# Mutating a minibinder against an Actinomycetes oxidoreductase

The target is an FAD-dependent pyridine nucleotide-disulfide oxidoreductase from Actinomycetes, possibly a single domain of it.

Target sequence: MAVPVQDLRQLLDSAEPGAALVHVEGRYVVAGSAELDTPELRGALSVVTREELLERAGGQPVAERDLEEIAAALAAAVDNRGG

Starting binder sequence: SVEEDMKAFLKPVIRTVAWLKKLKEEDPEEFKIMIKLHKNQLIKFLKEIISEASDTTALITLITTSITTVESLNDPSANEFINSLKELAKEVLS

Predicted starting complex, target first:
Amino acid sequence: MAVPVQDLRQLLDSAEPGAALVHVEGRYVVAGSAELDTPELRGALSVVTREELLERAGGQPVAERDLEEIAAALAAAVDNRGG
Amino acid sequence: SVEEDMKAFLKPVIRTVAWLKKLKEEDPEEFKIMIKLHKNQLIKFLKEIISEASDTTALITLITTSITTVESLNDPSANEFINSLKELAKEVLS
Repeated sequence: MAVPVQDLRQLLDSAEPGAALVHVEGRYVVAGSAELDTPELRGALSVVTREELLERAGGQPVAERDLEEIAAALAAAVDNRGG
Repeated sequence: SVEEDMKAFLKPVIRTVAWLKKLKEEDPEEFKIMIKLHKNQLIKFLKEIISEASDTTALITLITTSITTVESLNDPSANEFINSLKELAKEVLS
């Protein structure tokens, strides 16, 4: 499972409360908590929240290379993420 | 409400199974990985619905419909998902 770096950047830049990156129907989607409660996104595979991404990165600013490393680590760890 | 939660859970199961049927044809090895990952998330989500609900008949209907939907994959890789759903049904009835 490959986690797209551009979607991680989009997640970092999101202003939505409770923003997370999820996987649904073969697509990665950045969504806030309100969107995640919709029928279209409820039950989607949780990849990482913005807060978790910031923790892994050590805060902002986050370099592209750091996002590439985090994406690789997330791809290895996605099986253990329940949401 | 329980009805809204049930409809919300059933939709994710249906859309995930529809996508997995396509994935099985296009990339069977990825299918085996993705069914396990999505199963874990959906089972976790269903447990949350069960913890909030009081209508046993509605919950059993939701779980049995989900089992039928997952069985339509017609693949041994779905067995863990089916078994997990059956265990949840037992918990609801206990």

All structures and effects on binding are computed, not measured.

## Design 1: R15E/Q41Y

The binder's double mutation R15E/Q41Y is predicted to diminish binding sharply. In the starting design, R15 on helix 1 lies against target V24 and E25 and hydrogen-bonds to the backbone of target loop residues P39, E40 and R42. Q41, on binder helix 2, touches target A44 and L45 and hydrogen-bonds to the backbone of target S46. The mutant has no reliable placement. Glutamate cannot donate hydrogen bonds as arginine does, and tyrosine may be too bulky, but either mutation could be responsible.

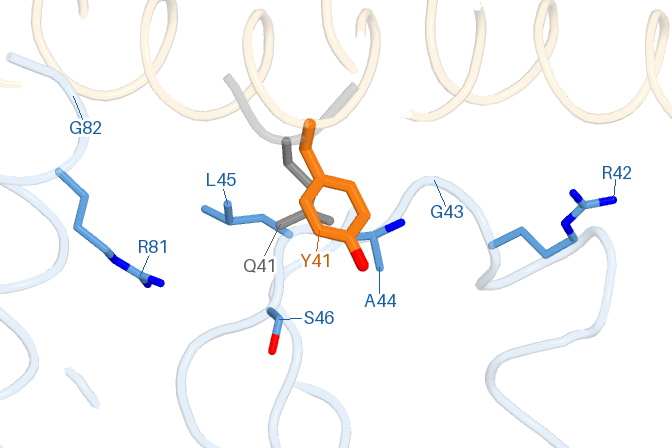
Q41Y near target A44, L45 and S46, with the old side chain gray, the new one orange and target residues blue. These views use one predicted model apiece and draw its polar contacts as dashes; some don't hold up in repeat predictions, and the text doesn't count them.

## Design 2: P12Q

P12Q, in helix 1, is computed to be about neutral. The proline rests on target R42 and G43; glutamine keeps the G43 contact and hydrogen-bonds to the R42 backbone. Binder R15 gains a salt bridge to target E25, and binder E30 a hydrogen bond to the backbone of target M1. However, R15 lets go of target V24 and P39, and binder K11 also leaves P39. Gains and losses appear to cancel, and the mutation is not kept.

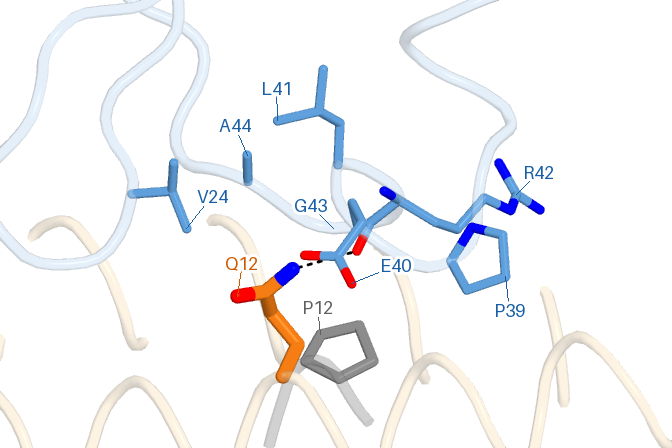
P12Q beside the target loop from P39 to A44.

## Design 3: W19N

The calculation strongly disfavors W19N. On helix 1, the tryptophan spreads across target H23, E25 and G26, whereas the asparagine variant cannot be positioned with confidence. A small polar amide probably cannot cover the surface that the broad indole ring buries.

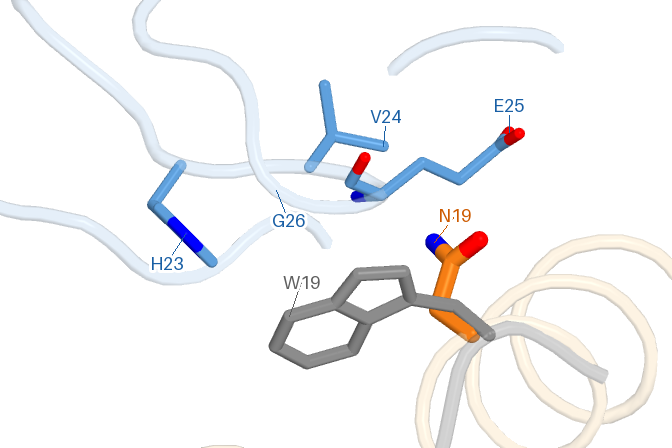
W19N overlaid on the earlier pose, near target H23, E25 and G26.

## Design 4: L42F

L42F is predicted to destabilize the complex severely. The leucine, on helix 2, sits against target G43, and no dependable arrangement emerges with phenylalanine. Because glycine has no side chain, the binder here meets the target's backbone directly, which may leave too little room for a rigid ring.

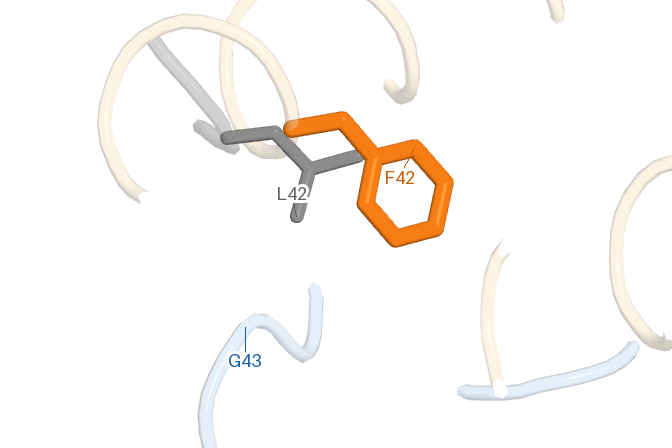
L42F opposite target G43.

## Design 5: K11V/W19T

Together, K11V/W19T are computed to be highly unfavorable. Binder K11, on helix 1, touches target P39 and forms a salt bridge with target E40, which valine cannot do. Threonine offers much less surface than tryptophan to target H23, E25 and G26. The mutant's binding mode is uncertain; by analogy with W19N, losing the indole may be explanation enough.

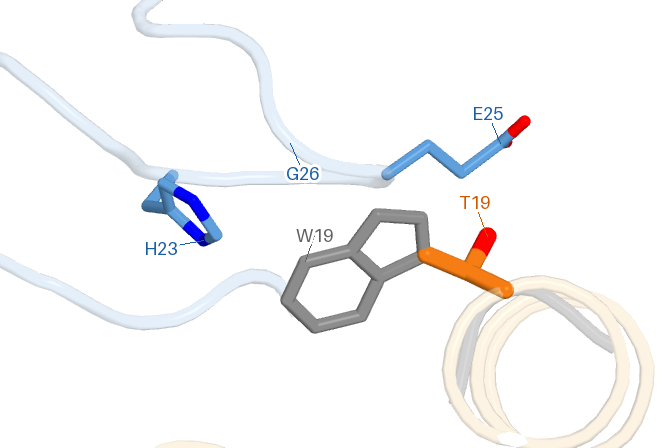
W19T superimposed on the earlier pose, with target H23, E25 and G26.

## Design 6: W19H

W19H is predicted to diminish binding greatly, and it yields no trustworthy model of the complex. Histidine preserves an aromatic ring for the patch at target H23, E25 and G26, but that ring is smaller and more polar than indole. Aromatic character alone seems insufficient.

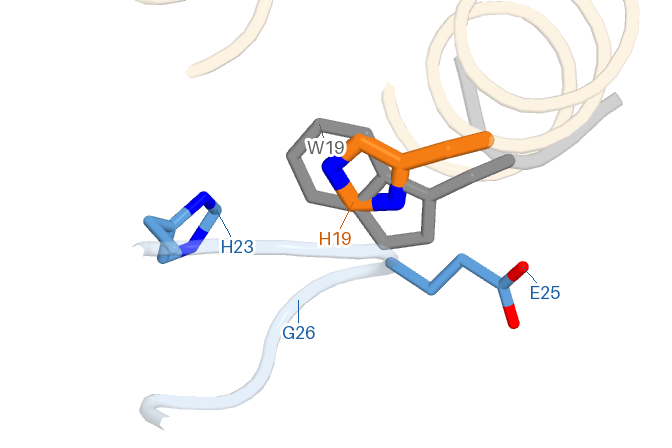
W19H next to target H23, E25 and G26.

## Design 7: R15N/H38F

R15N/H38F is heavily disfavored by the calculation. Asparagine is probably too short to reach the target backbone at P39, E40 and R42 as the arginine does. Binder H38, on helix 2, contacts target H23 and L45 and hydrogen-bonds to H23; phenylalanine has no ring nitrogen to make that bond. The mutant's placement is unresolved, and the two effects cannot be separated.

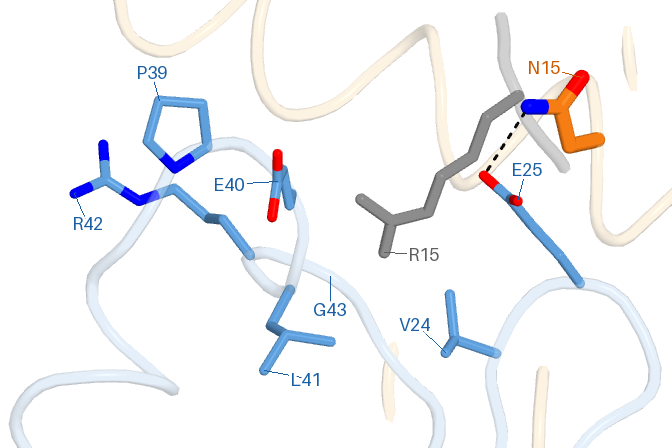
R15N among target V24, E25, P39, E40 and R42.

## Design 8: H38L/L42F

Combining H38L/L42F is predicted to destabilize the complex greatly, leaving its geometry in doubt. Leucine at 38 cannot hydrogen-bond to target H23, and phenylalanine again replaces the leucine facing target G43. Since L42F alone carries a large penalty, this design says little about H38L.

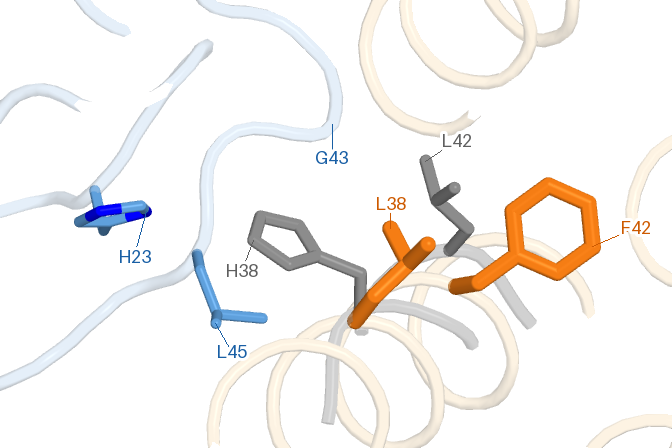
H38L/L42F with target H23, G43 and L45.

## Design 9: R15Y/Q41R

The pair R15Y/Q41R is computed to be very unfavorable, with no credible bound arrangement. Tyrosine is unlikely to reproduce the hydrogen bonds from arginine to the target loop. Arginine at 41 brings extra length and a charge to where glutamine meets target A44, L45 and S46. Either could matter, and the starting sequence remains the best design so far.

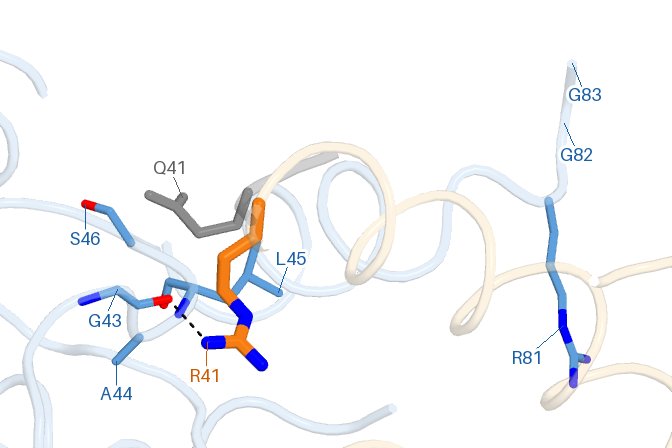
Q41R near target A44, L45, S46 and R81.

## Design 10: F45L

F45L, in helix 2, is predicted to boost binding. The phenylalanine contacts target R42 and G43, while the leucine touches only R42. Leucine may fit more comfortably against the aliphatic part of that arginine, but the contacts alone do not explain the gain. F45L is carried forward.

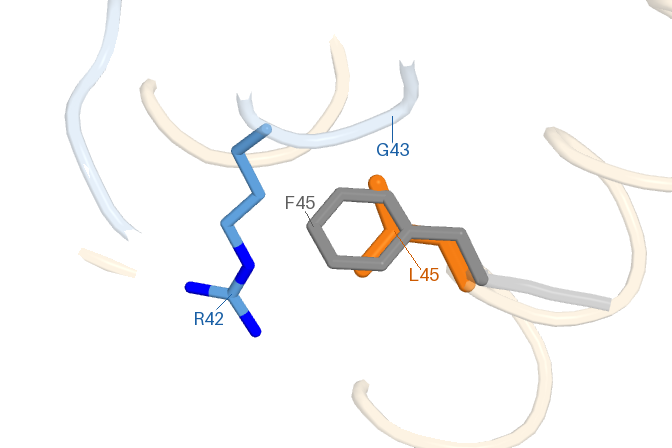
Binder mutation F45L beside target R42 and G43.

## Design 11: K11W/L45Y

The calculation favors K11W/L45Y over the best design so far. Tyrosine at binder position 45 keeps the contact with target R42 and recovers the one with G43. Tryptophan at 11 only grazes target P39, on which the lysine rested, and binder A8 loses contact with target R42. A ring with a polar tip plausibly suits a loop bearing arginine, but neither mutation is tested alone. Both are retained.

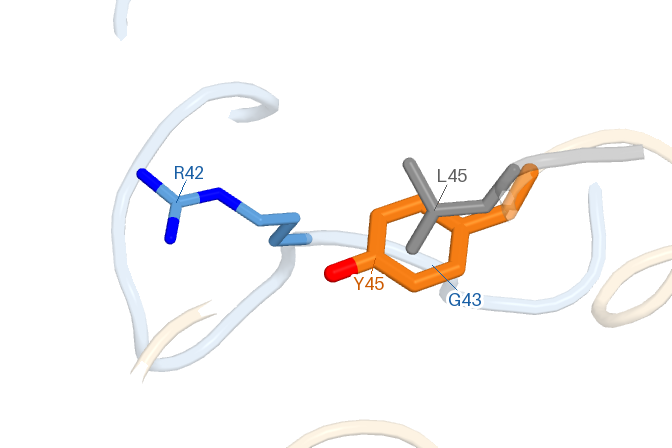
Binder mutation L45Y beside target R42 and G43.

## Design 12: L37F

L37F is computed to be unfavorable. On helix 2, leucine and phenylalanine both lie against target L45 and V78, so the contacts offer no clear cause. This hydrophobic patch may accommodate a branched side chain better than a flat ring. The leucine stays.

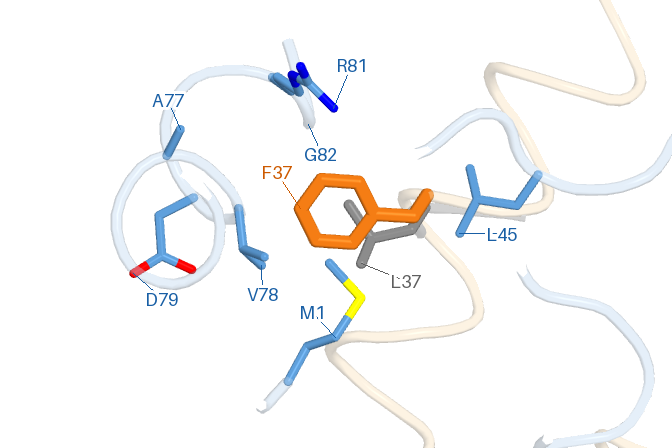
L37F facing target L45 and V78.

## Design 13: H38L

On its own, H38L is predicted to diminish binding steeply, and the binder can no longer be placed reliably. Leucine could in principle supply hydrophobic contact with target L45, but not the histidine's hydrogen bond to target H23. This single mutation suggests that the imidazole's polarity, its flat shape or both are important.

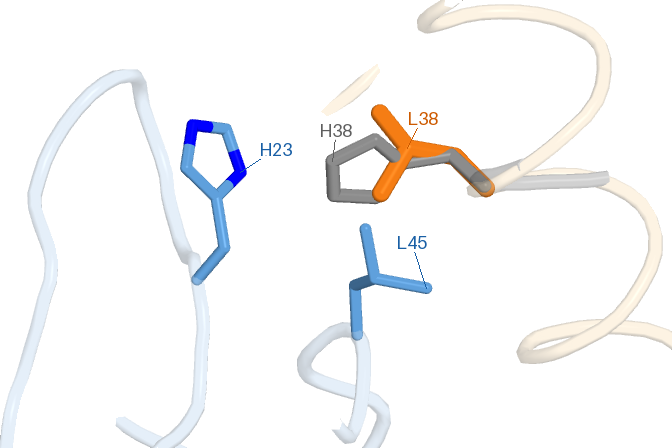
H38L overlaid on the earlier pose, with target H23 and L45.

## Design 14: Q41L

Q41L is strongly disfavored by the calculation. Leucine keeps the contact with target L45 and adds target H23, but gives up target A44 and the hydrogen bond to the S46 backbone. The binder shifts: its W11 engages target R42, and its R15 trades packing against target E25 for a salt bridge. Meanwhile, binder P12 leaves target R42 and binder W19 leaves target H23. The glutamine amide may help align the interface, a role that the new contacts do not appear to replace.

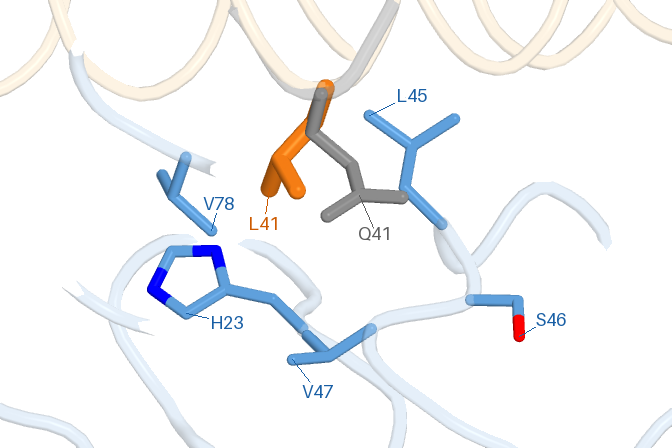
Q41L near target H23, L45 and S46, with the old binder superimposed on the new pose.

## Design 15: P12R

P12R is predicted to stabilize the complex. Where proline touches only target R42, arginine lies along target V24 and E25, forms a salt bridge with E25, and hydrogen-bonds to the target backbone at P39, E40 and R42.

The binder shifts as R12 takes over much of the role of its R15, which releases target V24, P39 and E40 and gains a salt bridge to E25. Binder D5 also pairs with target R42, and binder A8 meets target P39. Unlike the glutamine of design 2, arginine combines long reach with positive charge, which may explain the different outcomes. P12R joins K11W and Y45 in the best design so far.

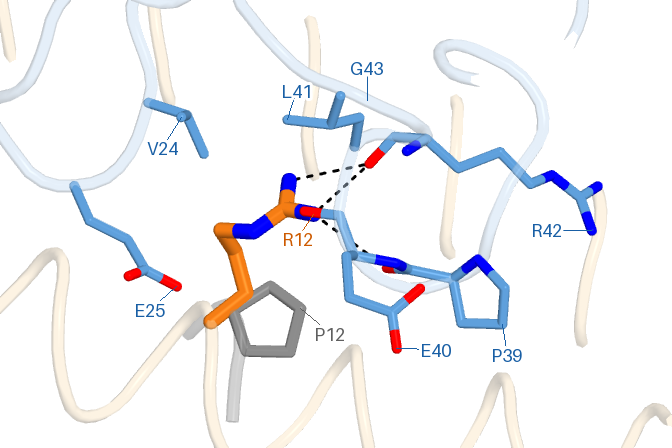
P12R among target V24, E25, P39, E40 and R42, with the old binder superimposed on the new pose.

## Design 16: Y45N

The mutation Y45N is computed to be unfavorable. Asparagine still touches target G43 and adds a hydrogen bond to its backbone, but loses the tyrosine's contact with target R42. Salt bridges from binder E48 and E52 to R42 also disappear, as does the contact of binder W19 with target M1. New contacts from binder M34 to target H23 and binder Q41 to target A44 apparently do not compensate. A larger side chain may help hold R42 in place, and tyrosine is kept.

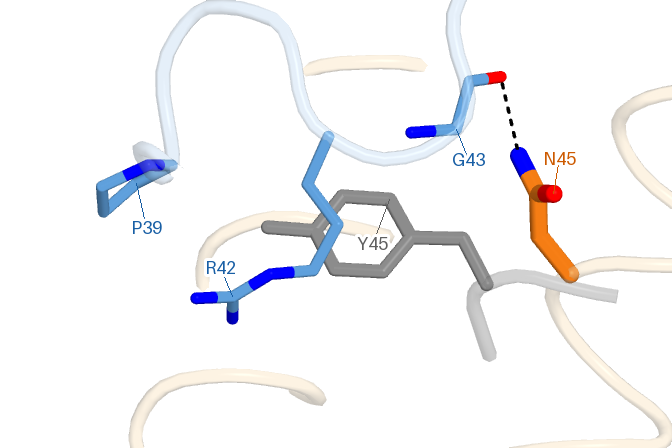
Y45N near target P39, R42 and G43.

## Design 17: Q41H/Y45D

Q41H/Y45D is predicted to destabilize the complex drastically, and no convincing pose results. Histidine changes the shape of the side chain against target L45. Aspartate might seem a natural partner for target R42, but it is as short as asparagine and adds negative charge near binder E48. The share of each mutation is unknown.

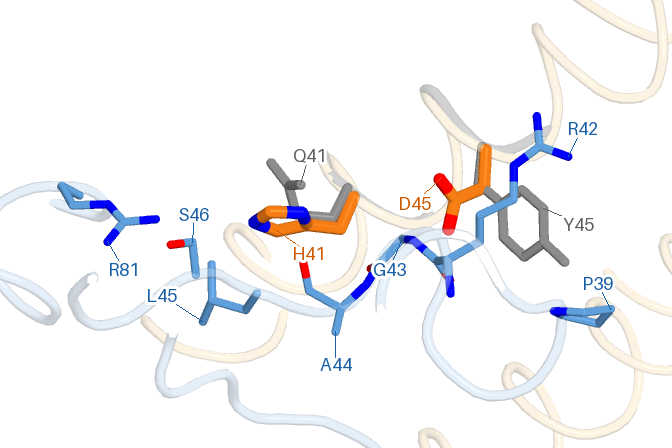
Q41H/Y45D overlaid on the earlier pose, beside target R42, G43 and L45.

## Design 18: E30K

The calculation disfavors E30K, in helix 2. The glutamate touches target M1 and hydrogen-bonds to its backbone, but sits near the like charge of target D79. Lysine still touches M1 and forms a salt bridge with D79, at the cost of the hydrogen bond. That bond may be worth more than the new ion pair, so glutamate stays.

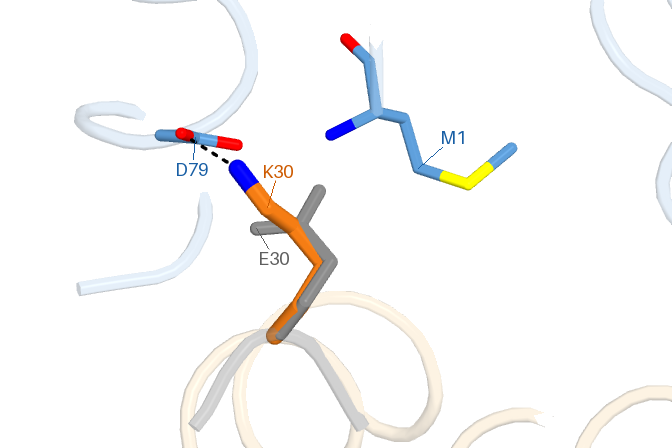
E30K with target M1 and D79.

## Design 19: W19K

W19K is predicted to diminish binding severely. The tryptophan now covers target M1, H23, E25 and G26, and with lysine the bound arrangement becomes uncertain. Although lysine could pair with E25, its narrow, flexible chain probably cannot replace the broad ring, in line with the results for asparagine and histidine.

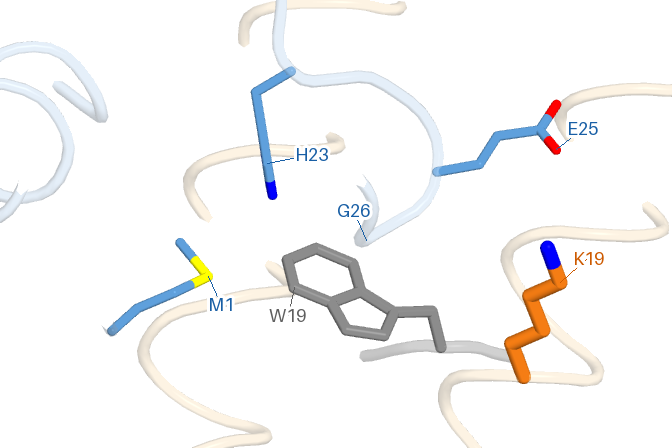
W19K superimposed on the earlier pose, near target M1, H23, E25 and G26.

## The final design: K11W/P12R/F45Y

Design 15 is the best overall and is computed to be far more favorable than the start, with a confidently modelled interface. It carries K11W/P12R/F45Y, with position 45 reached by way of leucine.

Final binder sequence: SVEEDMKAFLWRVIRTVAWLKKLKEEDPEEFKIMIKLHKNQLIKYLKEIISEASDTTALITLITTSITTVESLNDPSANEFINSLKELAKEVLS

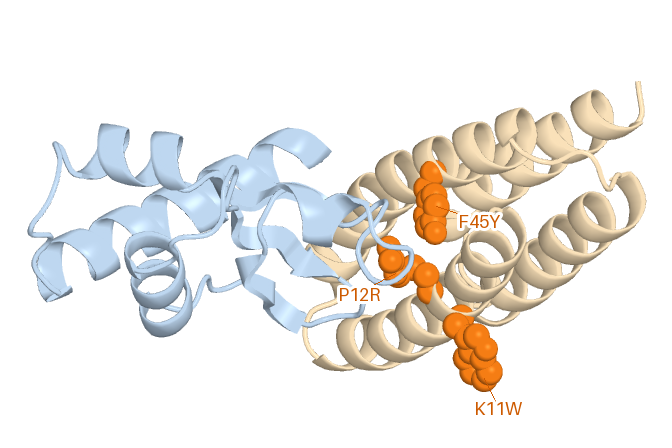
The final complex, with the target pale blue, the binder pale orange and side chains that differ from the start as orange spheres.

## What this target wants from a binder

On binder helix 1, the predictions favor arginine at 12, which donates hydrogen bonds to the target backbone at P39, E40 and R42 and joins binder R15 in pairing with target E25. They also favor tryptophan at 19, lying across target H23, E25 and G26. The separate value of binder W11 is unestablished.

On binder helix 2, they favor leucine at 37 against target L45 and V78, leucine at 42, histidine at 38 for its hydrogen bond to target H23, and glutamine at 41, although its bond to target S46 is absent from the final model. Position 45 does best with a sizeable side chain against target R42, here tyrosine, while binder D5, E48 and E52 supply salt bridges to the same arginine. Glutamate is preferred to lysine at 30.

The calculations argue against shrinking binder W19, enlarging binder L37 or L42 to phenylalanine, exchanging binder H38 or Q41 for leucine, and putting a short polar residue at 45. Replacing binder R15 also looks risky, though it is tested only in double mutants that lack R12. An added salt bridge or hydrogen bond is no guarantee of a predicted gain when it displaces an existing contact.